User: The target is a TnsA endonuclease N-terminal domain-containing protein from Mycobacteriaceae: MAAPRLRSLPRNVTDVTRVLACVDGSVQNLQVSPDVGSVQLERTTPIREFFSWPGKRNYEGLYWSSTNRRHVDFESLLEREYLLAADNAPDIVAIAAQPLALLWPRDTRGNRDHVPDFFVRLANGDGRLVDVRSPKGAEKHAEQSTLTRKVCDEIGWDYEVFTGLPPEIAHNLRWLAGYRHDRSAPTTEVAESIEHCFAAPVSLRLGFDAASSCTGQSIELTTAHVLHLLWRRKLSADMTRPLSLSSEVWT

The starting design is a 66-residue minibinder: MKVIADVYRPKKNDPYYIVAVETPFGDSLKSKVPIEELDEFMEQLRKILLGVIPSDDFELEFRWRD

Computed backbone of the complex, before any changes:
Amino acid sequence: MAAPRLRSLPRNVTDVTRVLACVDGSVQNLQVSPDVGSVQLERTTPIREFFSWPGKRNYEGLYWSSTNRRHVDFESLLEREYLLAADNAPDIVAIAAQPLALLWPRDTRGNRDHVPDFFVRLANGDGRLVDVRSPKGAEKHAEQSTLTRKVCDEIGWDYEVFTGLPPEIAHNLRWLAGYRHDRSAPTTEVAESIEHCFAAPVSLRLGFDAASSCTGQSIELTTAHVLHLLWRRKLSADMTRPLSLSSEVWT
Amino acid sequence: MKVIADVYRPKKNDPYYIVAVETPFGDSLKSKVPIEELDEFMEQLRKILLGVIPSDDFELEFRWRD
């Protein structure tokens, strides 16, 4: 069975870069200007759902975001690594995949229209557009990144080219992310009791035992609660070293 | 723990399998895998899942579907 045919991208016949985005089910095609900064890109549907796009995709992944409390699309493990970082970041309040297409001006030779990988909204109201690239891909697509940065500068967005996390941080976040969902979250009262157990630095091993005793919960449930609180940054640990039962944890 | 990958046999005239994985941790993967590439994809899937599953100690099991 063939998939339904998607529309071709609109052609940009003007001298100005345009932004194509789908907000609340309505496709908008806007000239780049500071006014684009008022668009709630955190509420977009991934633009590739509406238009055919040249390029090879190996798979579609869905990452459940504790920030959005819904799934976010990814198409590579490096993109998922960005999602781990963004979902754990305390200043990011919304994450959108494939938020828009940049339609370059007519006669822009050699440049394909571009769909950035993510848009994030910061707690202070700022927006950040993100491209995820391997270090080699970042060199290969440097001209595209330069053009995208100019667009972001005009709109008033930050622009990031993400090339990966340090391995230890990526490993630790992957582990903690297993506990990011609300089913691993303690109630407020239980969270406060657990946090008191870590008021001074203590190893995870001793902290799990102390918190289990203090709350009267099983060690299994308490472990999930503690790791959730680490994910939420209510508890702290040195993330530059592999987390283990000997790792010190504190409030 | 066990991670199950469902392998959906091609529908009539489709040139691909669909391989889908859901985890209890809120992630899922779905891929359209060309018929001639299925064996290679199945060998690589554990490596992909090591980047998704929060534990290195899991057993990957394939389940065939229509």

Where do they meet?

Reply: The binder's third strand pairs with the target strand running from Glu60 to Trp64. Neighboring binder loops reach the target's Tyr59, Arg80 and the helical region around Gly178. All structures here are computed, so every binding effect is a prediction rather than a measurement.

User: In that third strand, Ser31 hydrogen-bonds to the backbone of target Asn58. Does S31M impair binding?

Reply: Yes, predicted binding is impaired, and no reliable pose emerges. Methionine lacks the hydroxyl for that bond and may be too bulky.

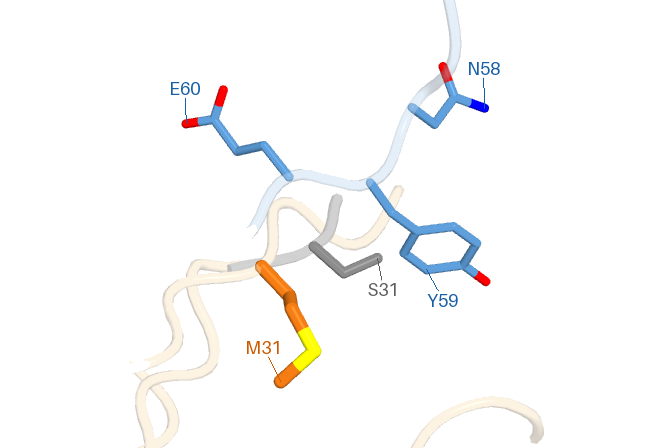
S31M beside target Asn58, Tyr59 and Glu60, with the old side chain gray, the new one orange and target residues blue. Here and below, any dashes link polar atoms that lie close in one sampled model; the description keeps to bonds found in a majority of the models.

User: Binder Phe25 rests on target Gly178, and its backbone bonds to Arg180; binder loop residues Lys47 and Asp56 have no lasting contacts. Would F25L/K47R/D56E be a stronger or weaker candidate?

Reply: Neither; it seems equivalent in the models, so the starting design remains the current lead. Leu25 still covers Gly178, suggesting another hydrophobic side chain can serve. The pose shifts: binder Lys30 gains a salt bridge to target Glu60, while backbone bonds to target Arg180 and Trp64 disappear.

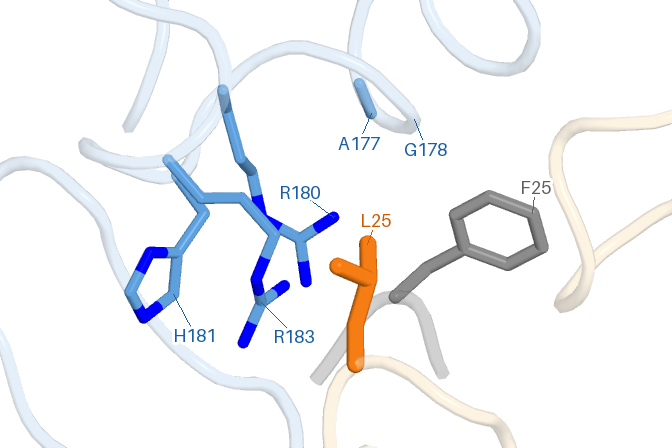
F25L near target Gly178, Arg180 and Arg183.

User: Binder Gly26 makes backbone bonds to target Trp64 and His71, Gly51 makes one to Arg80, and Asp56 has no steady partner. What does G26T/G51A/D56Q do to predicted binding?

Reply: Decline. The complex cannot be modeled with confidence. Either glycine may allow a close approach that a side chain obstructs, but no mutation is isolated.

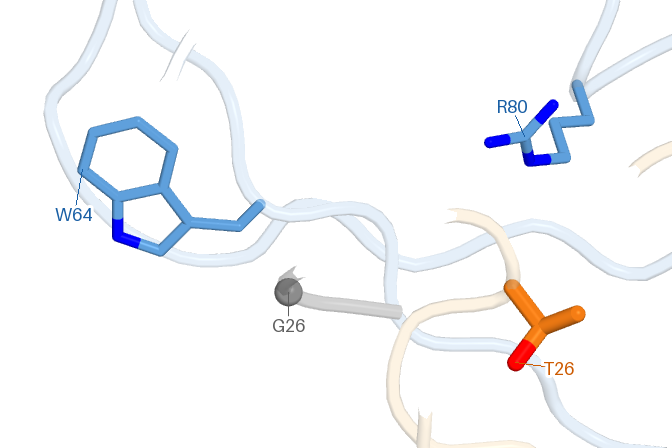
G26T near target Trp64 and Arg80, with the variant laid onto the earlier design's pose.

User: Leu29, in the binder's pairing strand, lies against target Phe74. Is binding preserved, improved or reduced following L29N?

Reply: Greatly reduced, by prediction, with no dependable pose. A polar amide is probably a poor substitute for leucine against an aromatic ring.

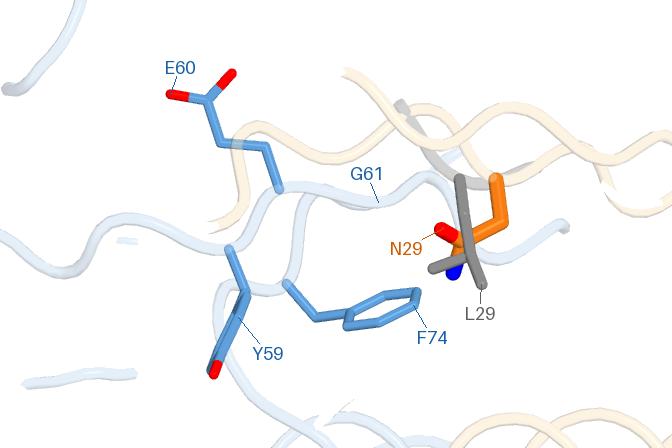
L29N near target Tyr59 and Phe74.

User: Binder Ser28 pairs backbones with target Leu62, Ser31 bonds to Asn58, and Lys47 touches nothing consistently. Is S28E/S31A/K47N predicted to strengthen or weaken binding?

Reply: Predicted to weaken it, leaving the pose uncertain. Losing the Ser31 hydroxyl would fit the S31M result, though a charge beside target Leu62 could also contribute.

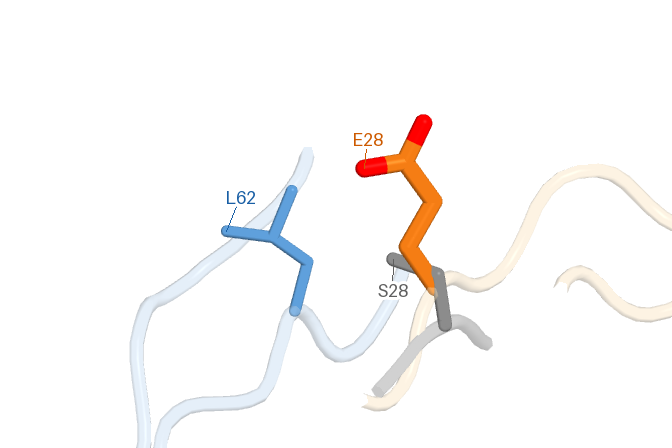
S28E beside target Leu62.

User: Does S28V alone, at that backbone pairing with target Leu62, loosen the binder's hold?

Reply: Yes, the predicted hold is reduced, and the binder's placement is unclear. Valine usually suits strands and the original contact uses the backbone, so the contacts leave this unexplained.

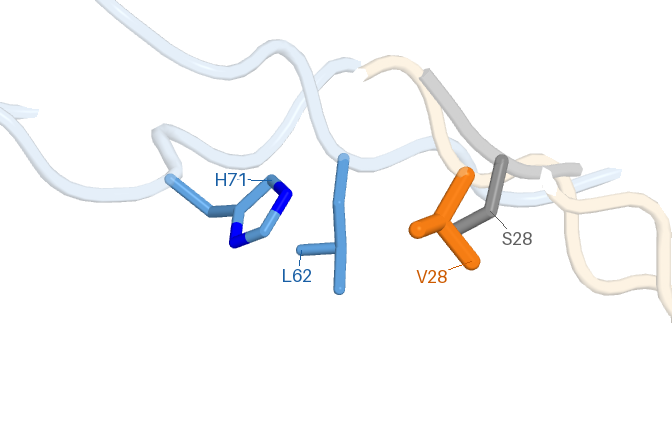
S28V near target Leu62 and His71.

User: Back at the binder loop where Phe25 covers target Gly178, does F25S impair binding?

Reply: Yes, the models indicate weaker binding and settle on no convincing pose. Glycine leaves an exposed patch that phenylalanine or leucine can cover; serine is probably too small and polar.

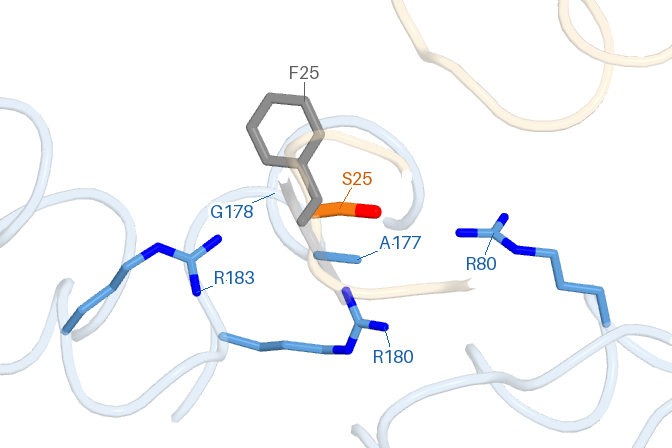
F25S near target Gly178, Arg180 and Arg183.

User: The backbone of binder loop residue Leu50 bonds to target Arg174. Would L50W be stronger or weaker?

Reply: Weaker, it seems, and the models offer no trustworthy pose. The large indole may not fit this loop's arrangement, although a backbone contact alone cannot establish that.

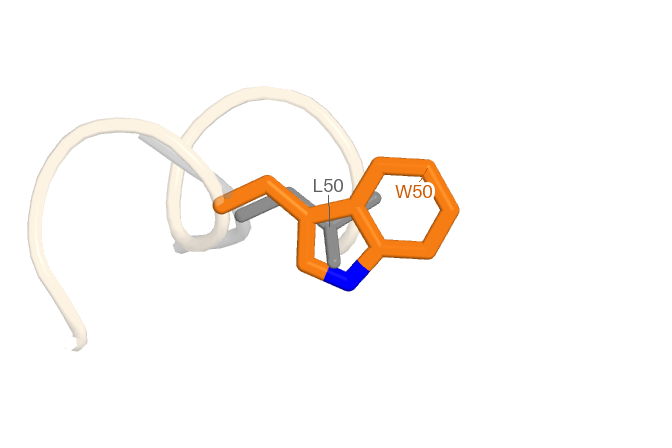
L50W, with no target residue close enough to be drawn.

User: In the same loop, Ile48 leans on target Tyr59. What is the predicted binding consequence of I48P?

Reply: Improvement. This candidate becomes the current lead. Pro48 still meets Tyr59, and binder Lys30 now lies against target Glu60, but backbone bonds to target Trp64, Arg80 and Arg180 are lost. The contacts do not readily explain the gain; proline may stiffen the loop in a useful shape.

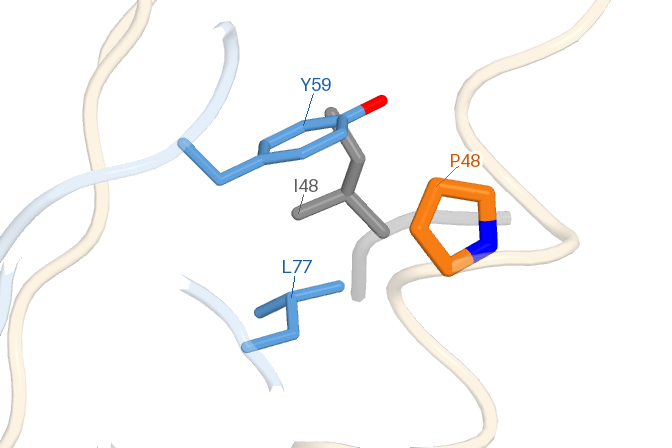
I48P near target Tyr59 and Leu77.

User: In the current lead, the Gly26 and Ile53 backbones bond to target His71 and Arg174 respectively, and Pro54 sits on target Trp175 and Gly178. Does G26I/I53Q/P54V preserve, improve or reduce binding?

Reply: Predicted binding is sharply reduced, without a credible pose. Crowding at position 26 or losing proline's fit against tryptophan could be responsible, but the effects cannot be separated.

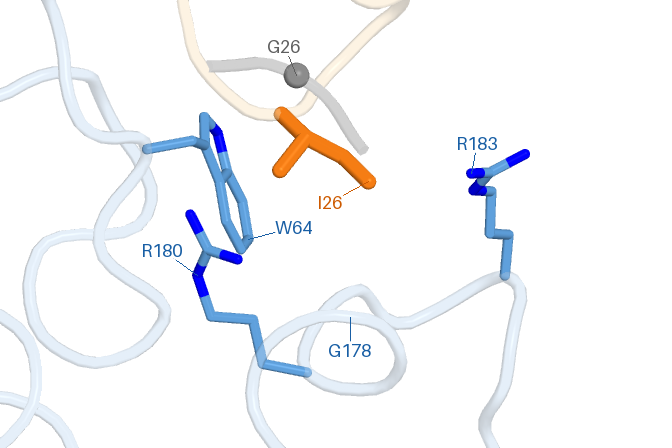
G26I near target Trp64, Gly178, Arg180 and Arg183.

User: Binder Ser28 bonds to the backbone of target Leu62, Lys32 only grazes Asn58, and Asp39, in the binder's helix, has no regular contact. Is S28Y/K32S/D39N predicted to strengthen or weaken binding?

Reply: Predicted to strengthen it greatly, so all three mutations join I48P in the current lead. Tyr28 keeps the backbone pairing and adds packing against Leu62. Ser32 bonds to target Gly55 and Asn58, apparently extending the pairing, while Asn39 stays uninvolved.

The pose shifts, bringing binder Tyr16 onto target Pro54 and Gly55, and binder Pro34 onto Arg57. Some packing is lost, including Pro48's on target Tyr59. No single mutation can take the credit.

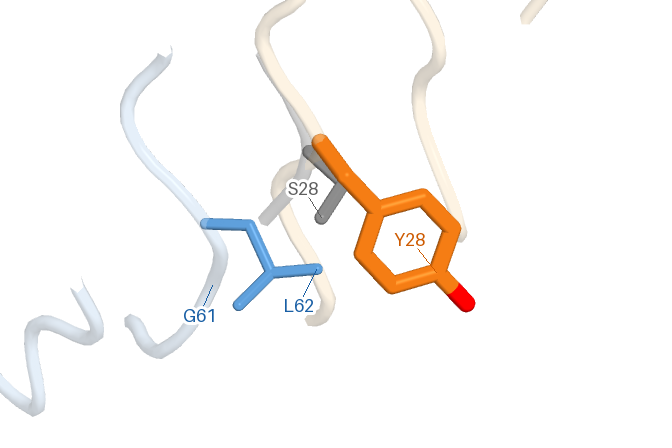
S28Y beside target Gly61 and Leu62.

User: Now binder Phe25 covers target Gly178, Tyr28 rests on Leu62, and Lys30 pairs backbones with Glu60. Does F25D/Y28S/K30N reduce the hold?

Reply: Yes, the predicted hold is much weaker. Asp25 leaves Gly178 for target His181 and a salt bridge with Arg183. Positions 28 and 30 keep their backbone pairing, but the packing on Leu62 goes, as do some bonds from binder Ser32. Lost hydrophobic cover is a plausible cause.

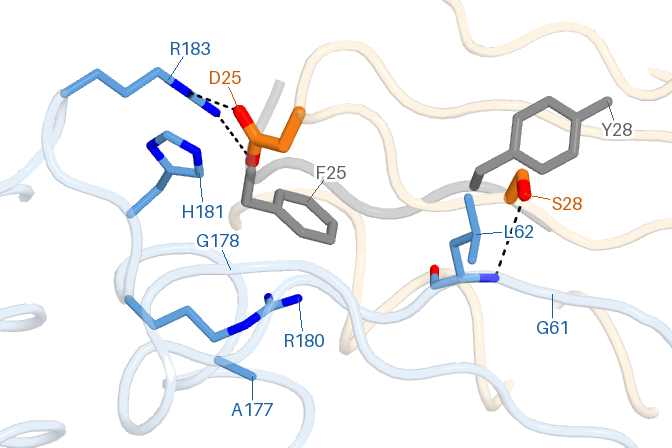
F25D and Y28S near target Leu62, Gly178, His181 and Arg183.

User: Does F25D by itself, replacing the ring over target Gly178, impair binding?

Reply: Yes, severely, according to the models. Asp25 stays at Gly178 and forms a salt bridge with target Arg180, yet binder Gly51, Pro54 and Ser55 lose contacts with target Arg80, Trp175 and Tyr179 respectively. Despite the nearby arginines, this position appears to need hydrophobic bulk more than complementary charge.

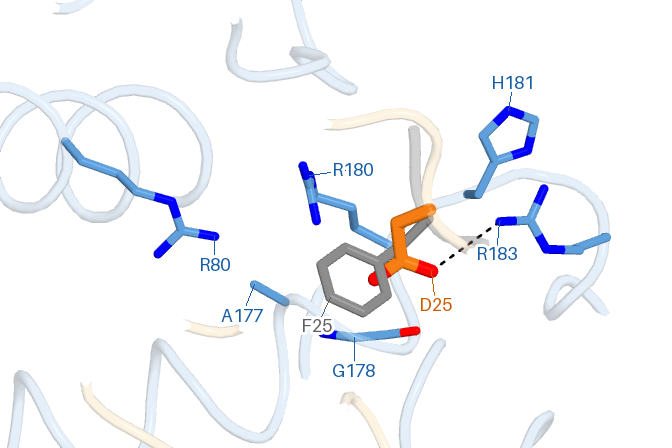
F25D near target Arg80, Gly178 and Arg180.

User: In the current lead, Leu50 nestles against target Tyr59 and Leu77. Would L50A be a stronger or weaker candidate?

Reply: Much weaker, the predictions suggest. Ala50 makes only a backbone bond to target Arg174. Binder Lys30 gains a salt bridge to target Glu60, but Tyr16 and Ser32 lose contacts around target Gly55. Alanine is probably too short to fill the hydrophobic space.

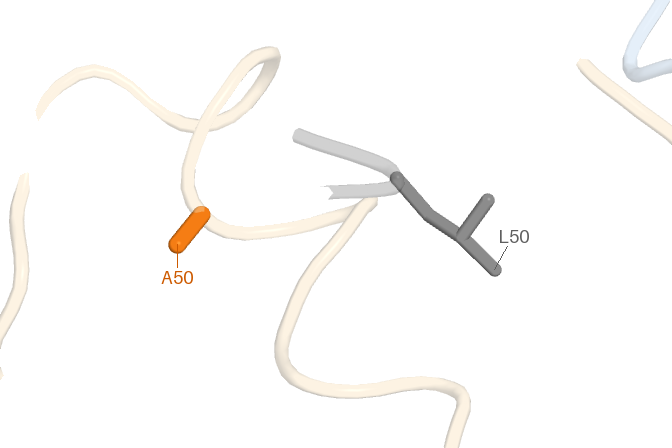
L50A, with the old binder laid onto the new pose and no target residue close enough to be drawn.

User: Gln44, in the binder's helix, hydrogen-bonds to target Arg57. How does Q44E affect predicted binding?

Reply: Improvement. The mutation joins the current lead. Glu44 forms a salt bridge with Arg57 and a hydrogen bond with target Tyr59. Glutamate keeps glutamine's reach while adding a charge that complements arginine, which likely explains the gain.

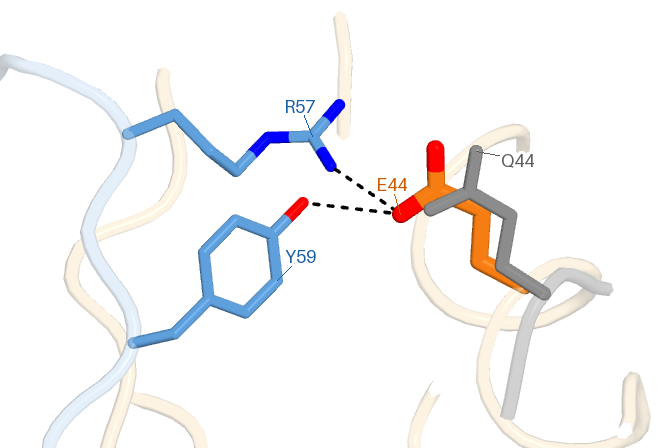
Q44E beside target Arg57 and Tyr59.

User: Phe58, in the binder's fourth strand, lies on target Gly178 and Tyr179. Is binding preserved, improved or reduced following F58R?

Reply: Heavily reduced, by prediction. Arg58 finds no stable partner, and binder Pro54 and Leu50 lose packing too. The ring likely supports a hydrophobic cluster, whereas a positive charge suits this arginine-rich region poorly.

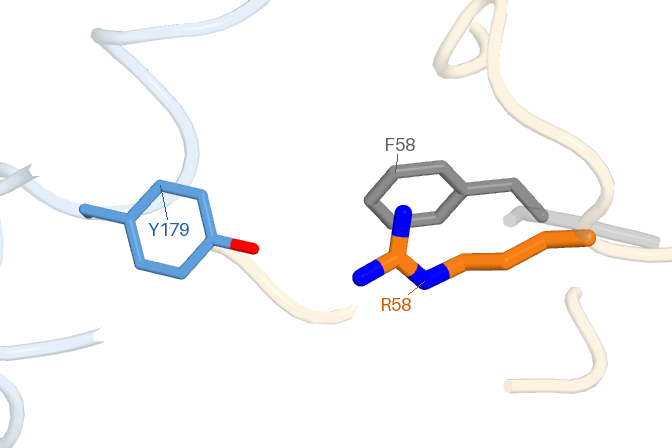
F58R near target Tyr179, with the old binder laid onto the new pose.

User: Where binder Leu50 meets target Tyr59 and Leu77, is L50M predicted to strengthen or weaken binding?

Reply: Predicted to weaken it greatly. Met50 keeps no consistent contact, and binder Ser32, Ser55 and Asp57 lose hydrogen bonds to the target. Since alanine and tryptophan also fare poorly, leucine's particular size and branching seem to matter beyond hydrophobicity.

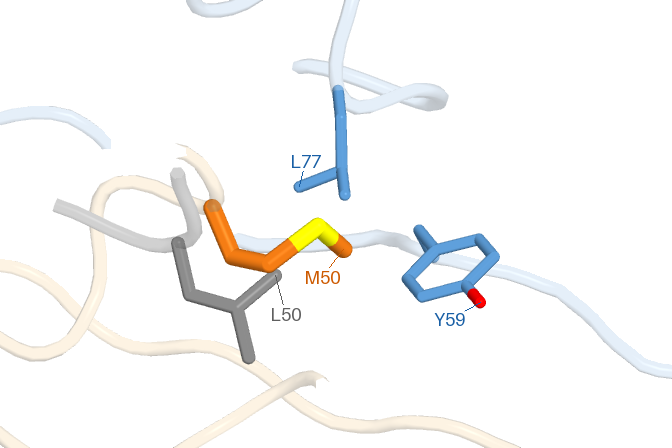
L50M near target Tyr59 and Leu77.

User: Which design is best overall?

Reply: The one carrying S28Y/K32S/D39N/Q44E/I48P, which has a confidently modeled interface and far better predicted binding than the start: MKVIADVYRPKKNDPYYIVAVETPFGDYLKSSVPIEELNEFMEELRKPLLGVIPSDDFELEFRWRD

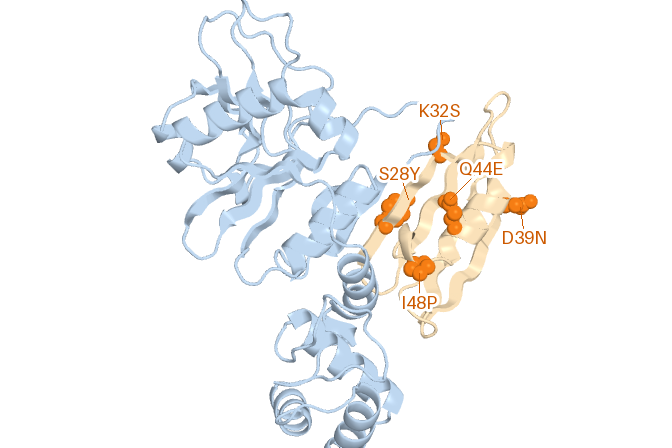
The whole final complex, with the target pale blue, the binder pale orange and side chains that differ from the start as orange spheres.

User: What does this target want from a binder?

Reply: The predictions favor a strand paired along target Asn58 to Leu62, with hydrophobic Leu29 against Phe74 and a small hydroxyl at binder position 31. Tyr28 and Ser32 suit this strand, though their benefit appears only in combination.

Around it, they favor leucine at binder position 50 against target Tyr59 and Leu77, proline at 48, and large hydrophobic side chains at 25 and 58 over target Gly178. Target Arg57 suits acidic partners such as Glu44, and binder Asp27 forms salt bridges with target Arg80 and Arg180.

They disfavor polar or charged replacements at binder positions 25, 29 and 58, even when a salt bridge forms, and reshaping Leu50. Keeping binder Gly26, Gly51 and Pro54 also looks prudent, although those are only changed alongside other residues.